# Helical minibinders against a myxococcal BON domain-containing protein

## The binding site

A surface that mixes exposed hydrocarbon with positive charge poses a chemical problem: a binder must shield the nonpolar groups from water without burying charges that have no partner. The site considered here, on a BON domain-containing protein from Myxococcia, is such a surface, with valine, leucine and aromatic side chains lying beside lysines and arginines. The sequence used may represent a single domain of the protein.

Target: MMHLDRPYEFDDDEARTRLRALADYWHAKHGIAATWTEDEVTLSGRVKGVKFEGRVQIGGGHVKAEVKAGFLAEKLGGRHYVQRKLDDYLDPAKTIEALQARVPR

The starting minibinder, 71 residues long, meets the site with two helices.

Starting binder: DPPLSFDEIIIIIAIIKVQRIYQRADALAKAEKEGGGDDDEIQEEIDEMEDEAFAVIFEAEQILMERRRRQ

Structure prediction before any mutation:
Amino acid sequence: MMHLDRPYEFDDDEARTRLRALADYWHAKHGIAATWTEDEVTLSGRVKGVKFEGRVQIGGGHVKAEVKAGFLAEKLGGRHYVQRKLDDYLDPAKTIEALQARVPR
Amino acid sequence: DPPLSFDEIIIIIAIIKVQRIYQRADALAKAEKEGGGDDDEIQEEIDEMEDEAFAVIFEAEQILMERRRRQ
Repeated sequence: MMHLDRPYEFDDDEARTRLRALADYWHAKHGIAATWTEDEVTLSGRVKGVKFEGRVQIGGGHVKAEVKAGFLAEKLGGRHYVQRKLDDYLDPAKTIEALQARVPR
Repeated sequence: DPPLSFDEIIIIIAIIKVQRIYQRADALAKAEKEGGGDDDEIQEEIDEMEDEAFAVIFEAEQILMERRRRQ
């Protein structure tokens, strides 16, 4: 299981909006389903037939993710991919409008 | 020194492919930044490369999972 913790410098509402854009991107690109509560999103789906499950908590200036995938996906590439996406979507230099525009129709 | 197993070969090929993709994506991102632009077309290309690298890893995982299931 992968564990990621990414701090952010903006308020929690902005972090939730950014994570919503990322979840929408992943749904469109990878078919990953997201189920939202106020401060948590649960991710589930299959990428190339490999089960992908996740739980992401947002609050207190931190995005904390627990992601379960296959061994290779967790150790060699999947963690790096998820970290890069979190870094990108939580980068204050990126606007919410630009991030939302990345979602394919 | 024993020869590489099929599984080890699949893992090594996936690592090499992913490393090459990320190197190209990083070079493209650096070139965009040095060119002073925030180019939407370049960002889309970077996103596609990152998604390709993700797919390469998951494809390798699927192959290994199918081999274990058949054994």

All structures and binding effects described here are computational predictions, with no experimental measurement behind them. Each design makes one or more substitutions in the template, the best binder up to that point, and is compared with it.

## The target's loops and the Leu72 patch

The first design is Gln62Glu, in the binder's second helix, where the glutamine only grazes the target's Lys48 and Val50. The modelled interface is essentially unchanged. Glutamate stays just as peripheral, and although the binder's Glu59 gains a salt bridge to Lys48, that exposed pairing appears to add little.

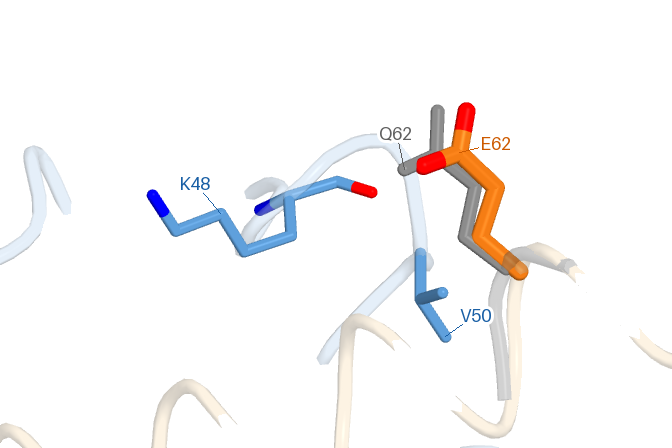
Gln62Glu beside Lys48 and Val50, with the old side chain in gray, the new one in orange and target residues in blue. These views use one predicted model apiece and draw its polar contacts as dashes; the description keeps to bonds found in a majority of the models.

Glu50Leu + Phe58Glu alters two residues of the same helix. Glu50 lies against the target's Tyr81 and forms salt bridges with Arg84 and Lys85, while Phe58 nestles among Val47, Lys48, Val50, Phe52, Ala69 and Ala73. The design ranks about level with the template. Leu50 rests on Tyr81 and Arg84, and Glu58 reaches only the target's Gly49. The contacts do not explain why losing both the salt bridges and the aromatic packing costs so little.

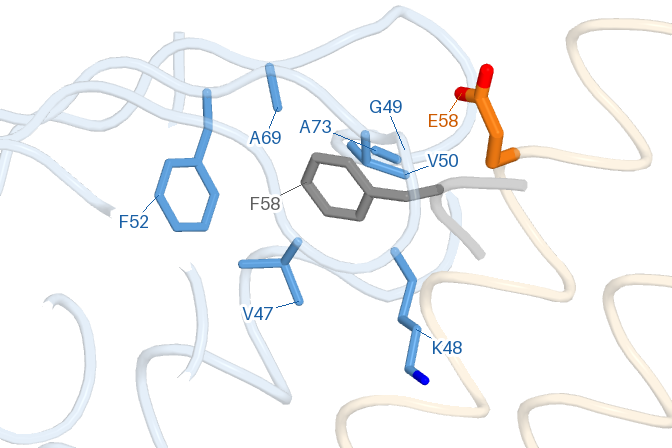
Phe58Glu with the target's Val47, Lys48, Gly49, Val50, Phe52, Ala69 and Ala73.

In the binder's first helix, Ile11Trp replaces a side chain that touches the target's Leu72. By the model, binding is about as likely as before. The indole touches the same leucine, so its extra surface seems to find little use.

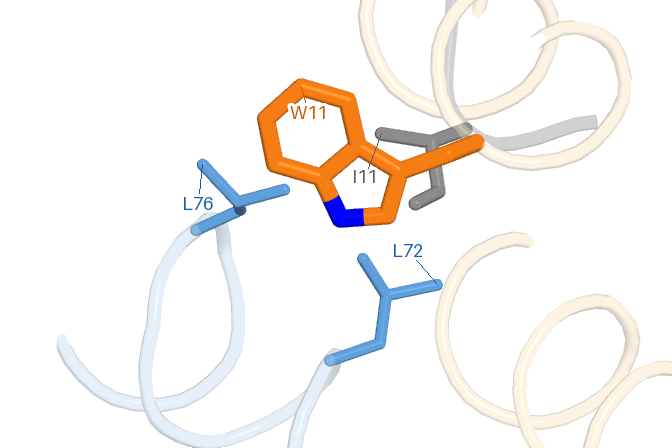
Ile11Trp near the target's Leu72 and Leu76.

Ile11Lys puts a charge at that same contact with Leu72. The ranking holds steady. Lysine keeps the contact, presumably through its methylene groups, and the binder's Glu59 again pairs with the target's Lys48.

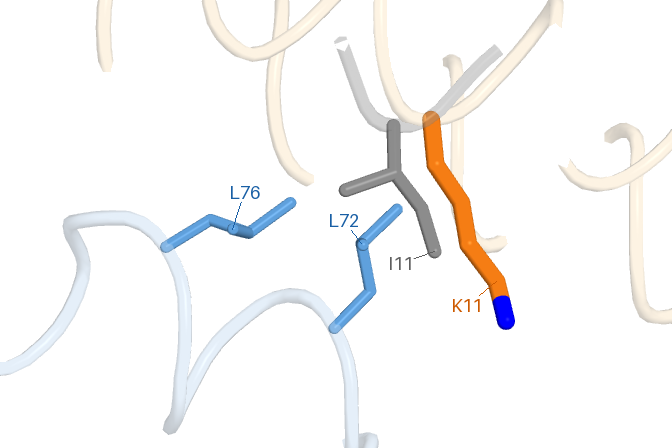
Ile11Lys shown with Leu72 and Leu76 of the target.

The binder's Leu64, changed in Leu64Arg, also leans on the target's Leu72. This substitution is computed to be neutral. Arginine lies along both Phe71 and Leu72, and the binder's Ile57 picks up the target's Leu76. A long charged residue can probably cover this edge while keeping its tip in water.

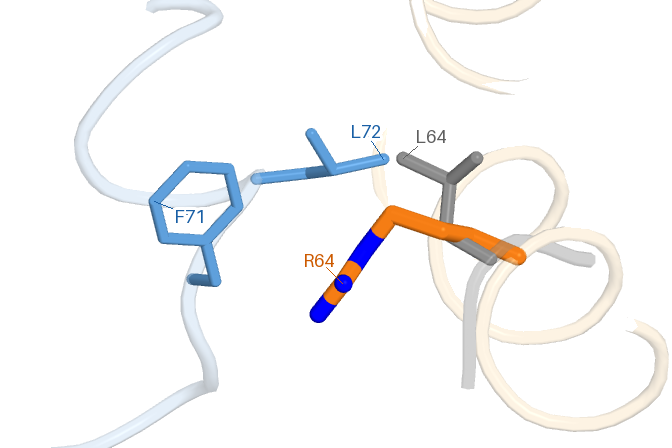
Leu64Arg beside the target's Phe71 and Leu72.

Ile11Phe returns to the isoleucine over the target's Leu72. No appreciable change in rank follows. The ring extends to Leu76 as well, but with aliphatic, aromatic and charged residues faring alike, position 11 looks permissive.

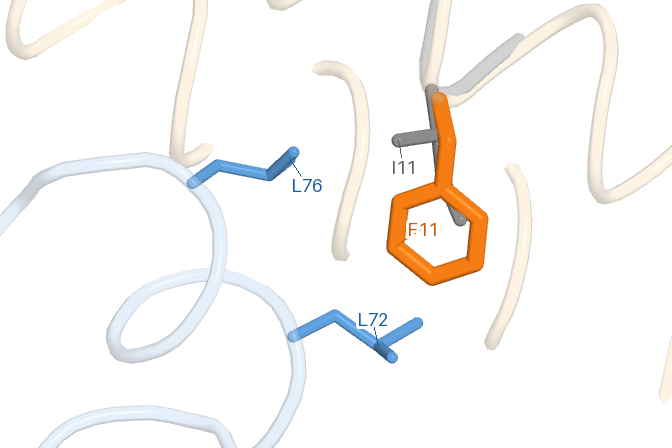
Ile11Phe with the target's Leu72 and Leu76.

## The basic surface and the backbone at Phe71 to Ala73

In Tyr22Glu + Ala60Met, the tyrosine being replaced rests on the target's His80 and Arg84, and the alanine is at the margin of Leu72. The modelled interface neither improves nor deteriorates. Glu22 only skims Gly77, His80 and Arg84, Met60 remains marginal, and the binder's Glu61 loses its hydrogen bond to the backbone of Ala73. Neither new residue seems to find a close partner.

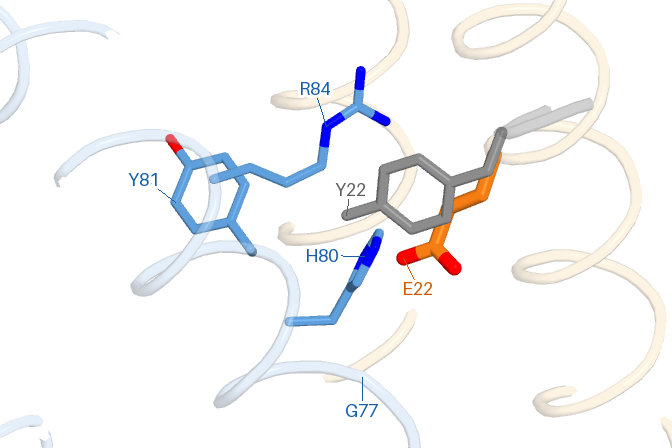
Tyr22Glu with the target's Gly77, His80, Tyr81 and Arg84.

Glu61Asn shortens a binder residue that contacts the target's Val50, Gly70, Phe71 and Leu72 and hydrogen-bonds to the backbone of Phe71, Leu72 and Ala73. The result ranks much like the template. Asparagine loses those bonds and scarcely reaches Val50 and Leu72. New hydrogen bonds elsewhere, from the binder's Asp26 to the target's His80 and from Asp47 to Tyr25, may compensate.

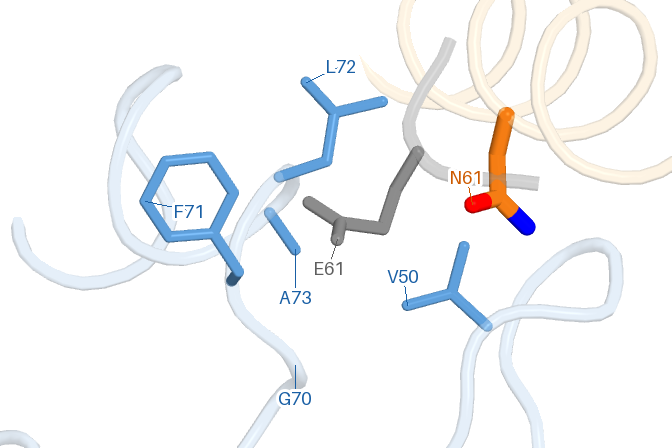
Glu61Asn beside the target's Val50, Gly70, Phe71, Leu72 and Ala73.

Glu48Asp + Glu50Gln changes an acid that is just within reach of the target's Lys29 and another that pairs with Arg84 and Lys85. The computed effect is negligible. Asp48 forms a salt bridge with Lys29, while Gln50 keeps only the contact with Tyr81, so the gain and loss of ion pairs may offset each other.

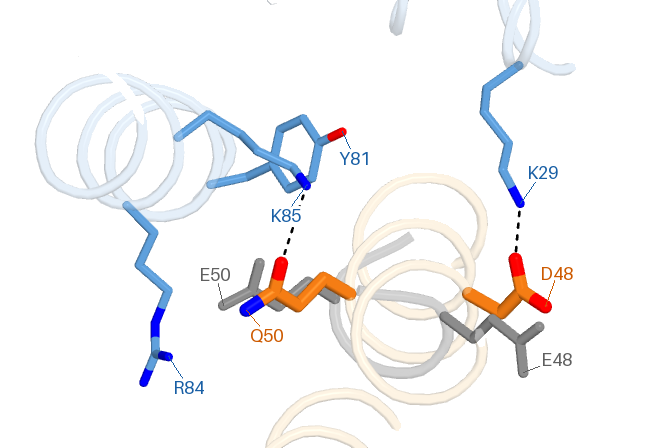
Glu50Gln and Glu48Asp with the target's Lys29, Tyr81, Arg84 and Lys85.

Glu61Met places a nonpolar chain where the glutamate binds the target's backbone at Phe71 to Ala73. Predicted binding stays about the same. Methionine sits against Val50 and Leu72, and the binder's Ala14 and Ile57 gain contact with Leu76. Taken with the asparagine variant, this suggests that the backbone hydrogen bonds are dispensable. None of the substitutions so far is carried forward.

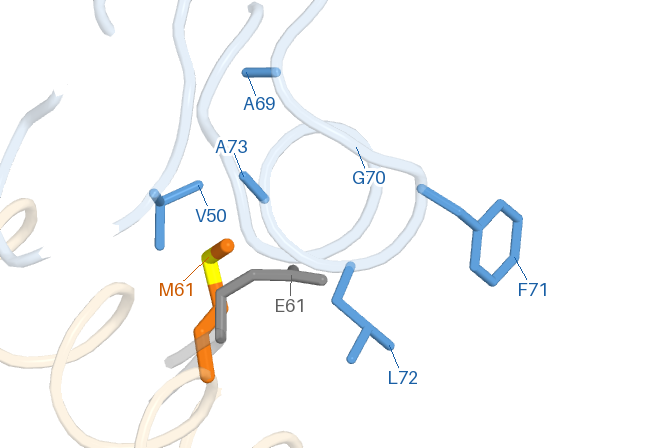
Glu61Met with the target's Val50, Ala69, Gly70, Phe71, Leu72 and Ala73.

Gln43Met changes a residue early in the second helix that touches the target's Arg102. The modelled interface improves, and this design becomes the template. Methionine itself only brushes Asp88, Lys94 and Arg102. Elsewhere the binder's Asp47 is no longer close to the like-charged Asp88 of the target, and its Asp26 gains a hydrogen bond to His80, although Asp51 loses one to Tyr25. Any benefit may therefore be indirect.

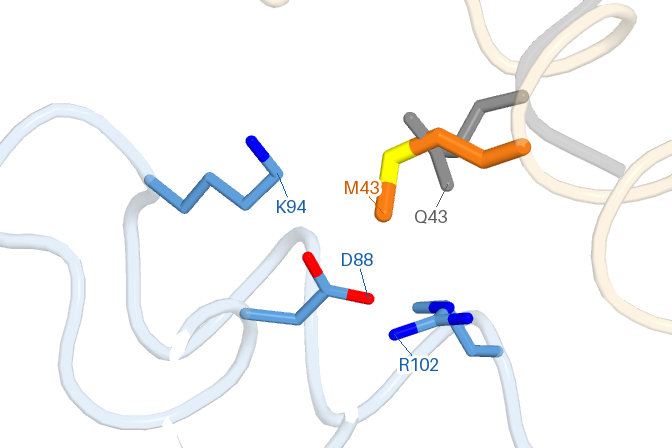
Gln43Met near the target's Asp88, Lys94 and Arg102.

## Around Tyr81 and Arg84

In the new template, the binder's Phe54 sits among the target's Val47, Lys48 and Tyr81. With Phe54Leu, the design ranks no differently. Leucine contacts Val47, Val50, Phe52 and Tyr81, which suggests that this hollow does not require an aromatic ring.

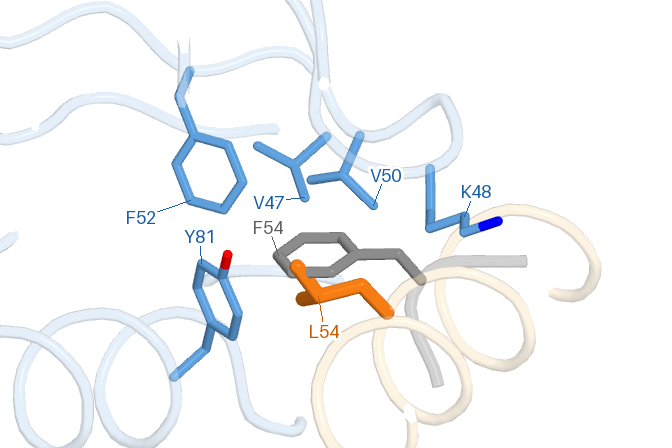
Phe54Leu with the target's Val47, Lys48, Val50, Phe52 and Tyr81.

Asp26Tyr removes a first-helix carboxylate that hydrogen-bonds to the target's His80 and forms a salt bridge with Arg84. The variant is less likely to bind, by the model. It cannot be placed reliably on the target, so its contacts are unknown. Lost charge pairing and the bulk of the ring are both plausible causes.

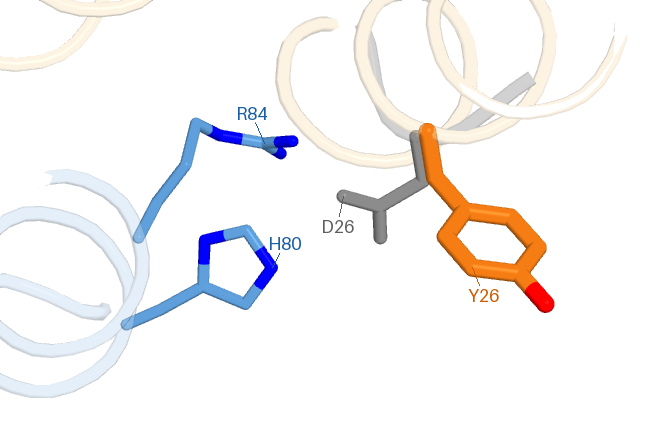
Asp26Tyr, laid onto the template's pose, beside the target's His80 and Arg84.

Phe54Ile revisits the ring that lies against the target's Val47, Lys48 and Tyr81. The substitution is computed to be unfavorable, and again the binding mode is uncertain. Since the isomeric leucine is tolerated, shape is a likelier cause than hydrophobicity: isoleucine branches at the β-carbon and may fit poorly so close to the helix backbone.

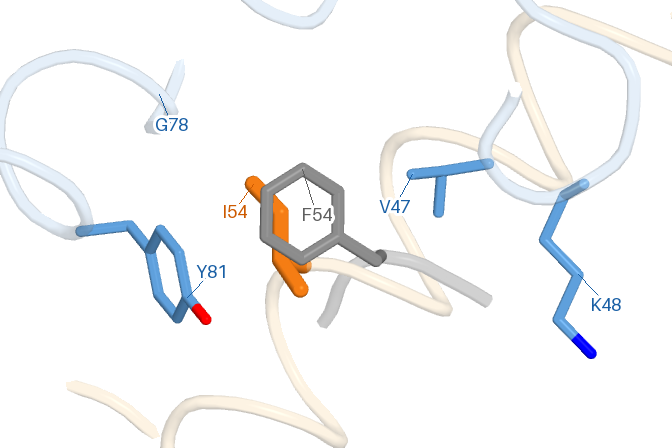
Phe54Ile with the target's Val47, Lys48, Gly78 and Tyr81.

Ile11Tyr + Glu50Val combines a change at the contact with the target's Leu72 and one at the acid that meets Tyr81, Arg84 and Lys85. The modelled interface deteriorates. Tyr11 touches Leu72 and Lys75, while Val50 of the binder retains only Tyr81. The short, branched valine is a reasonable suspect, given that position 11 accepts other aromatics, but neither substitution is tested alone. Lost salt bridges are an incomplete explanation, because the earlier leucine and glutamine designs lack them too.

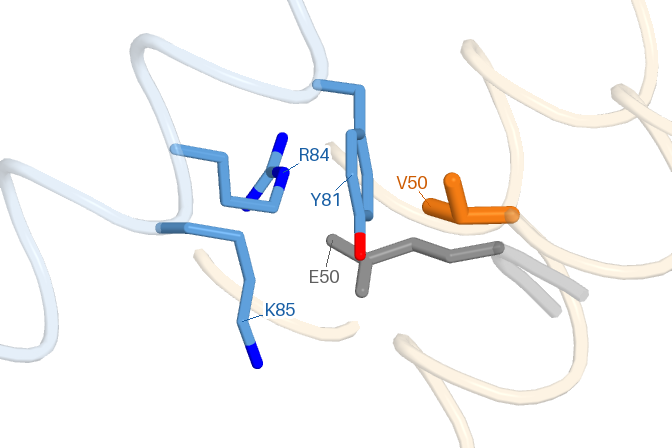
Glu50Val beside the target's Tyr81, Arg84 and Lys85.

## The Leu76 face and the flanks of the second helix

Ile57Val trims a methyl group from a binder residue in contact with the target's Val50, Leu72, Ala73 and Leu76. The rank is effectively unaltered, and the Gln43Met design remains the template. Valine keeps all of these partners, so the extra methyl apparently contributes little.

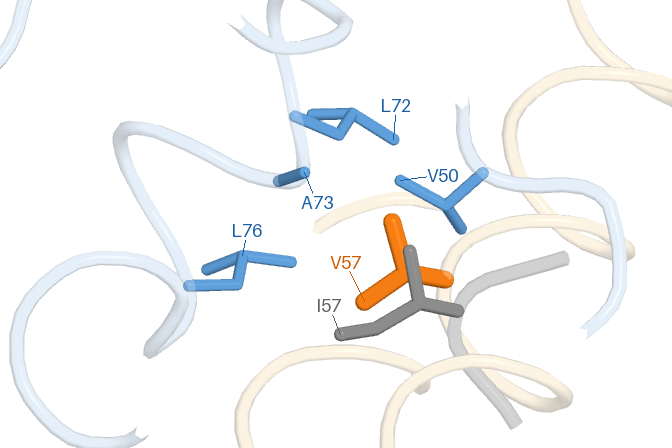
Ile57Val with the target's Val50, Leu72, Ala73 and Leu76.

Tyr22Phe takes the hydroxyl off a ring that now lies on the target's Gly77 and His80. This design ranks better and is adopted as the template. Phenylalanine holds the same contacts, while the binder's Glu44 gains a salt bridge to the target's Lys29 and its Asp51 a hydrogen bond to His30. The ring may settle more easily without a hydroxyl to keep solvated, though its own contacts do not show why.

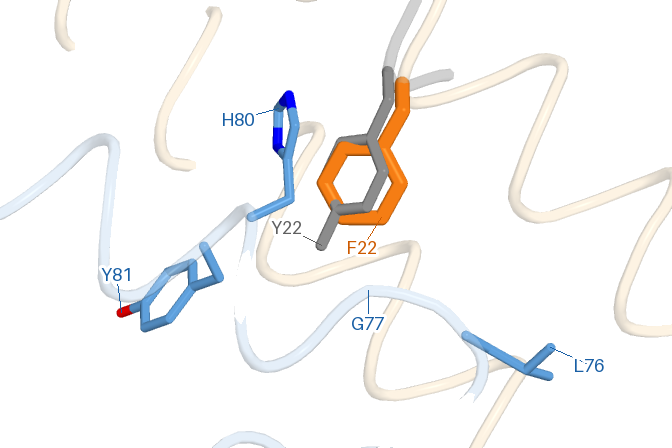
Tyr22Phe against the target's Leu76, Gly77, His80 and Tyr81.

Ile57Ala cuts further into the side chain that meets the target's Val50, Leu72, Ala73 and Leu76. The change is computed to be favorable and is carried forward. Alanine touches only Leu76, but the binder's Phe22 now reaches the target's Tyr81, and Asp51 regains its hydrogen bond to Tyr25. Unlike isoleucine and valine, alanine is unbranched and strongly favors a helix, and it may let the binder seat more comfortably.

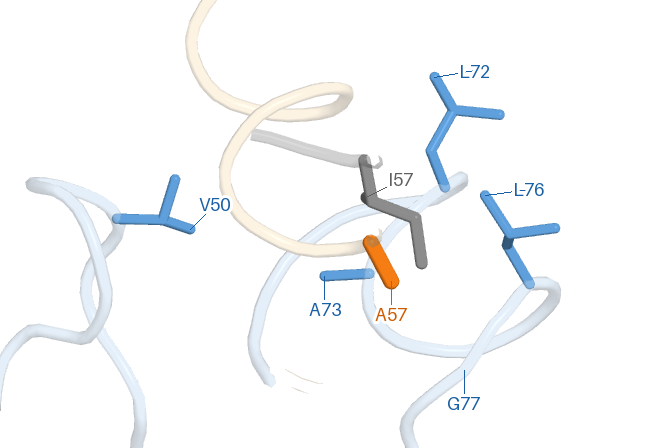
Ile57Ala with the target's Val50, Leu72, Ala73, Leu76 and Gly77.

Met43Gln + Met65Gln replaces methionines at opposite ends of the second helix, which contact the target's Lys94 and Val50 respectively. By the model, the design is more likely to bind, and it becomes the template. The restored Gln43 meets Arg102 again, Gln65 lies at the fringe of Val50 and Ala69, and the binder's Asp51 loses its salt bridge to Lys29. Polar amides may suit these edges, but the credit cannot be divided, and methionine was the preferred residue at position 43 in an earlier background.

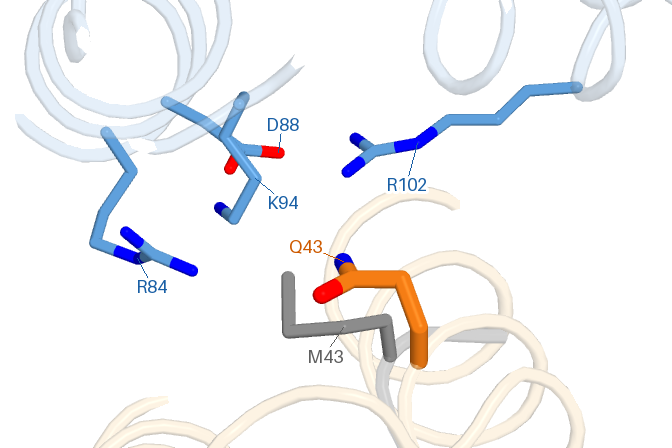
Met43Gln near the target's Arg84, Asp88, Lys94 and Arg102.

## The resulting complex

This last design is the best overall. It ranks far better than the starting binder, and its interface is predicted with confidence. Because position 43 has reverted, the net substitutions are Tyr22Phe + Ile57Ala + Met65Gln.

Final binder: DPPLSFDEIIIIIAIIKVQRIFQRADALAKAEKEGGGDDDEIQEEIDEMEDEAFAVAFEAEQILQERRRRQ

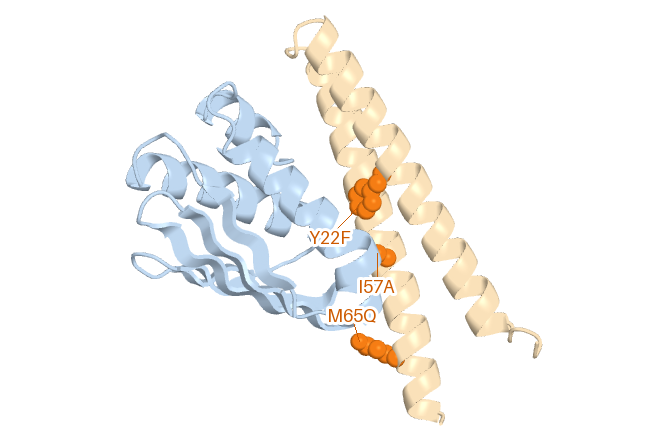
The whole final complex, with the target in pale blue, the binder in pale orange and the side chains that differ from the start as orange spheres.

## What the target asks of a binder

The predictions favor a nonpolar center of suitable shape. Binder position 54 takes phenylalanine or leucine against the target's Val47 and Tyr81. Position 22 does best with phenylalanine over Gly77 and His80, and position 57 with a small alanine facing Leu76, which the binder's Ile15 and Val18 also cover.

Around this center, the favored design presents acids to polar and basic groups on the target: Asp26 to His80, Asp47 to Lys85, Glu50 to Arg84 and Lys85, Asp51 to Tyr25 and Tyr81, and Glu59 to Lys48. Phe58 and Glu61 make extensive contacts with the target's loops, yet designs that replace them hold their rank. Positions 11, 62 and 64 tolerate the alternatives tried singly, and glutamines at 43 and 65 are favorable together.

The predictions argue against isoleucine at 54, tyrosine in place of Asp26, and the pairing of tyrosine at 11 with valine at 50. Added bulk or charge at the rim brings no computed gain in these designs, so the fit of a side chain appears to matter more than the extent of its contacts.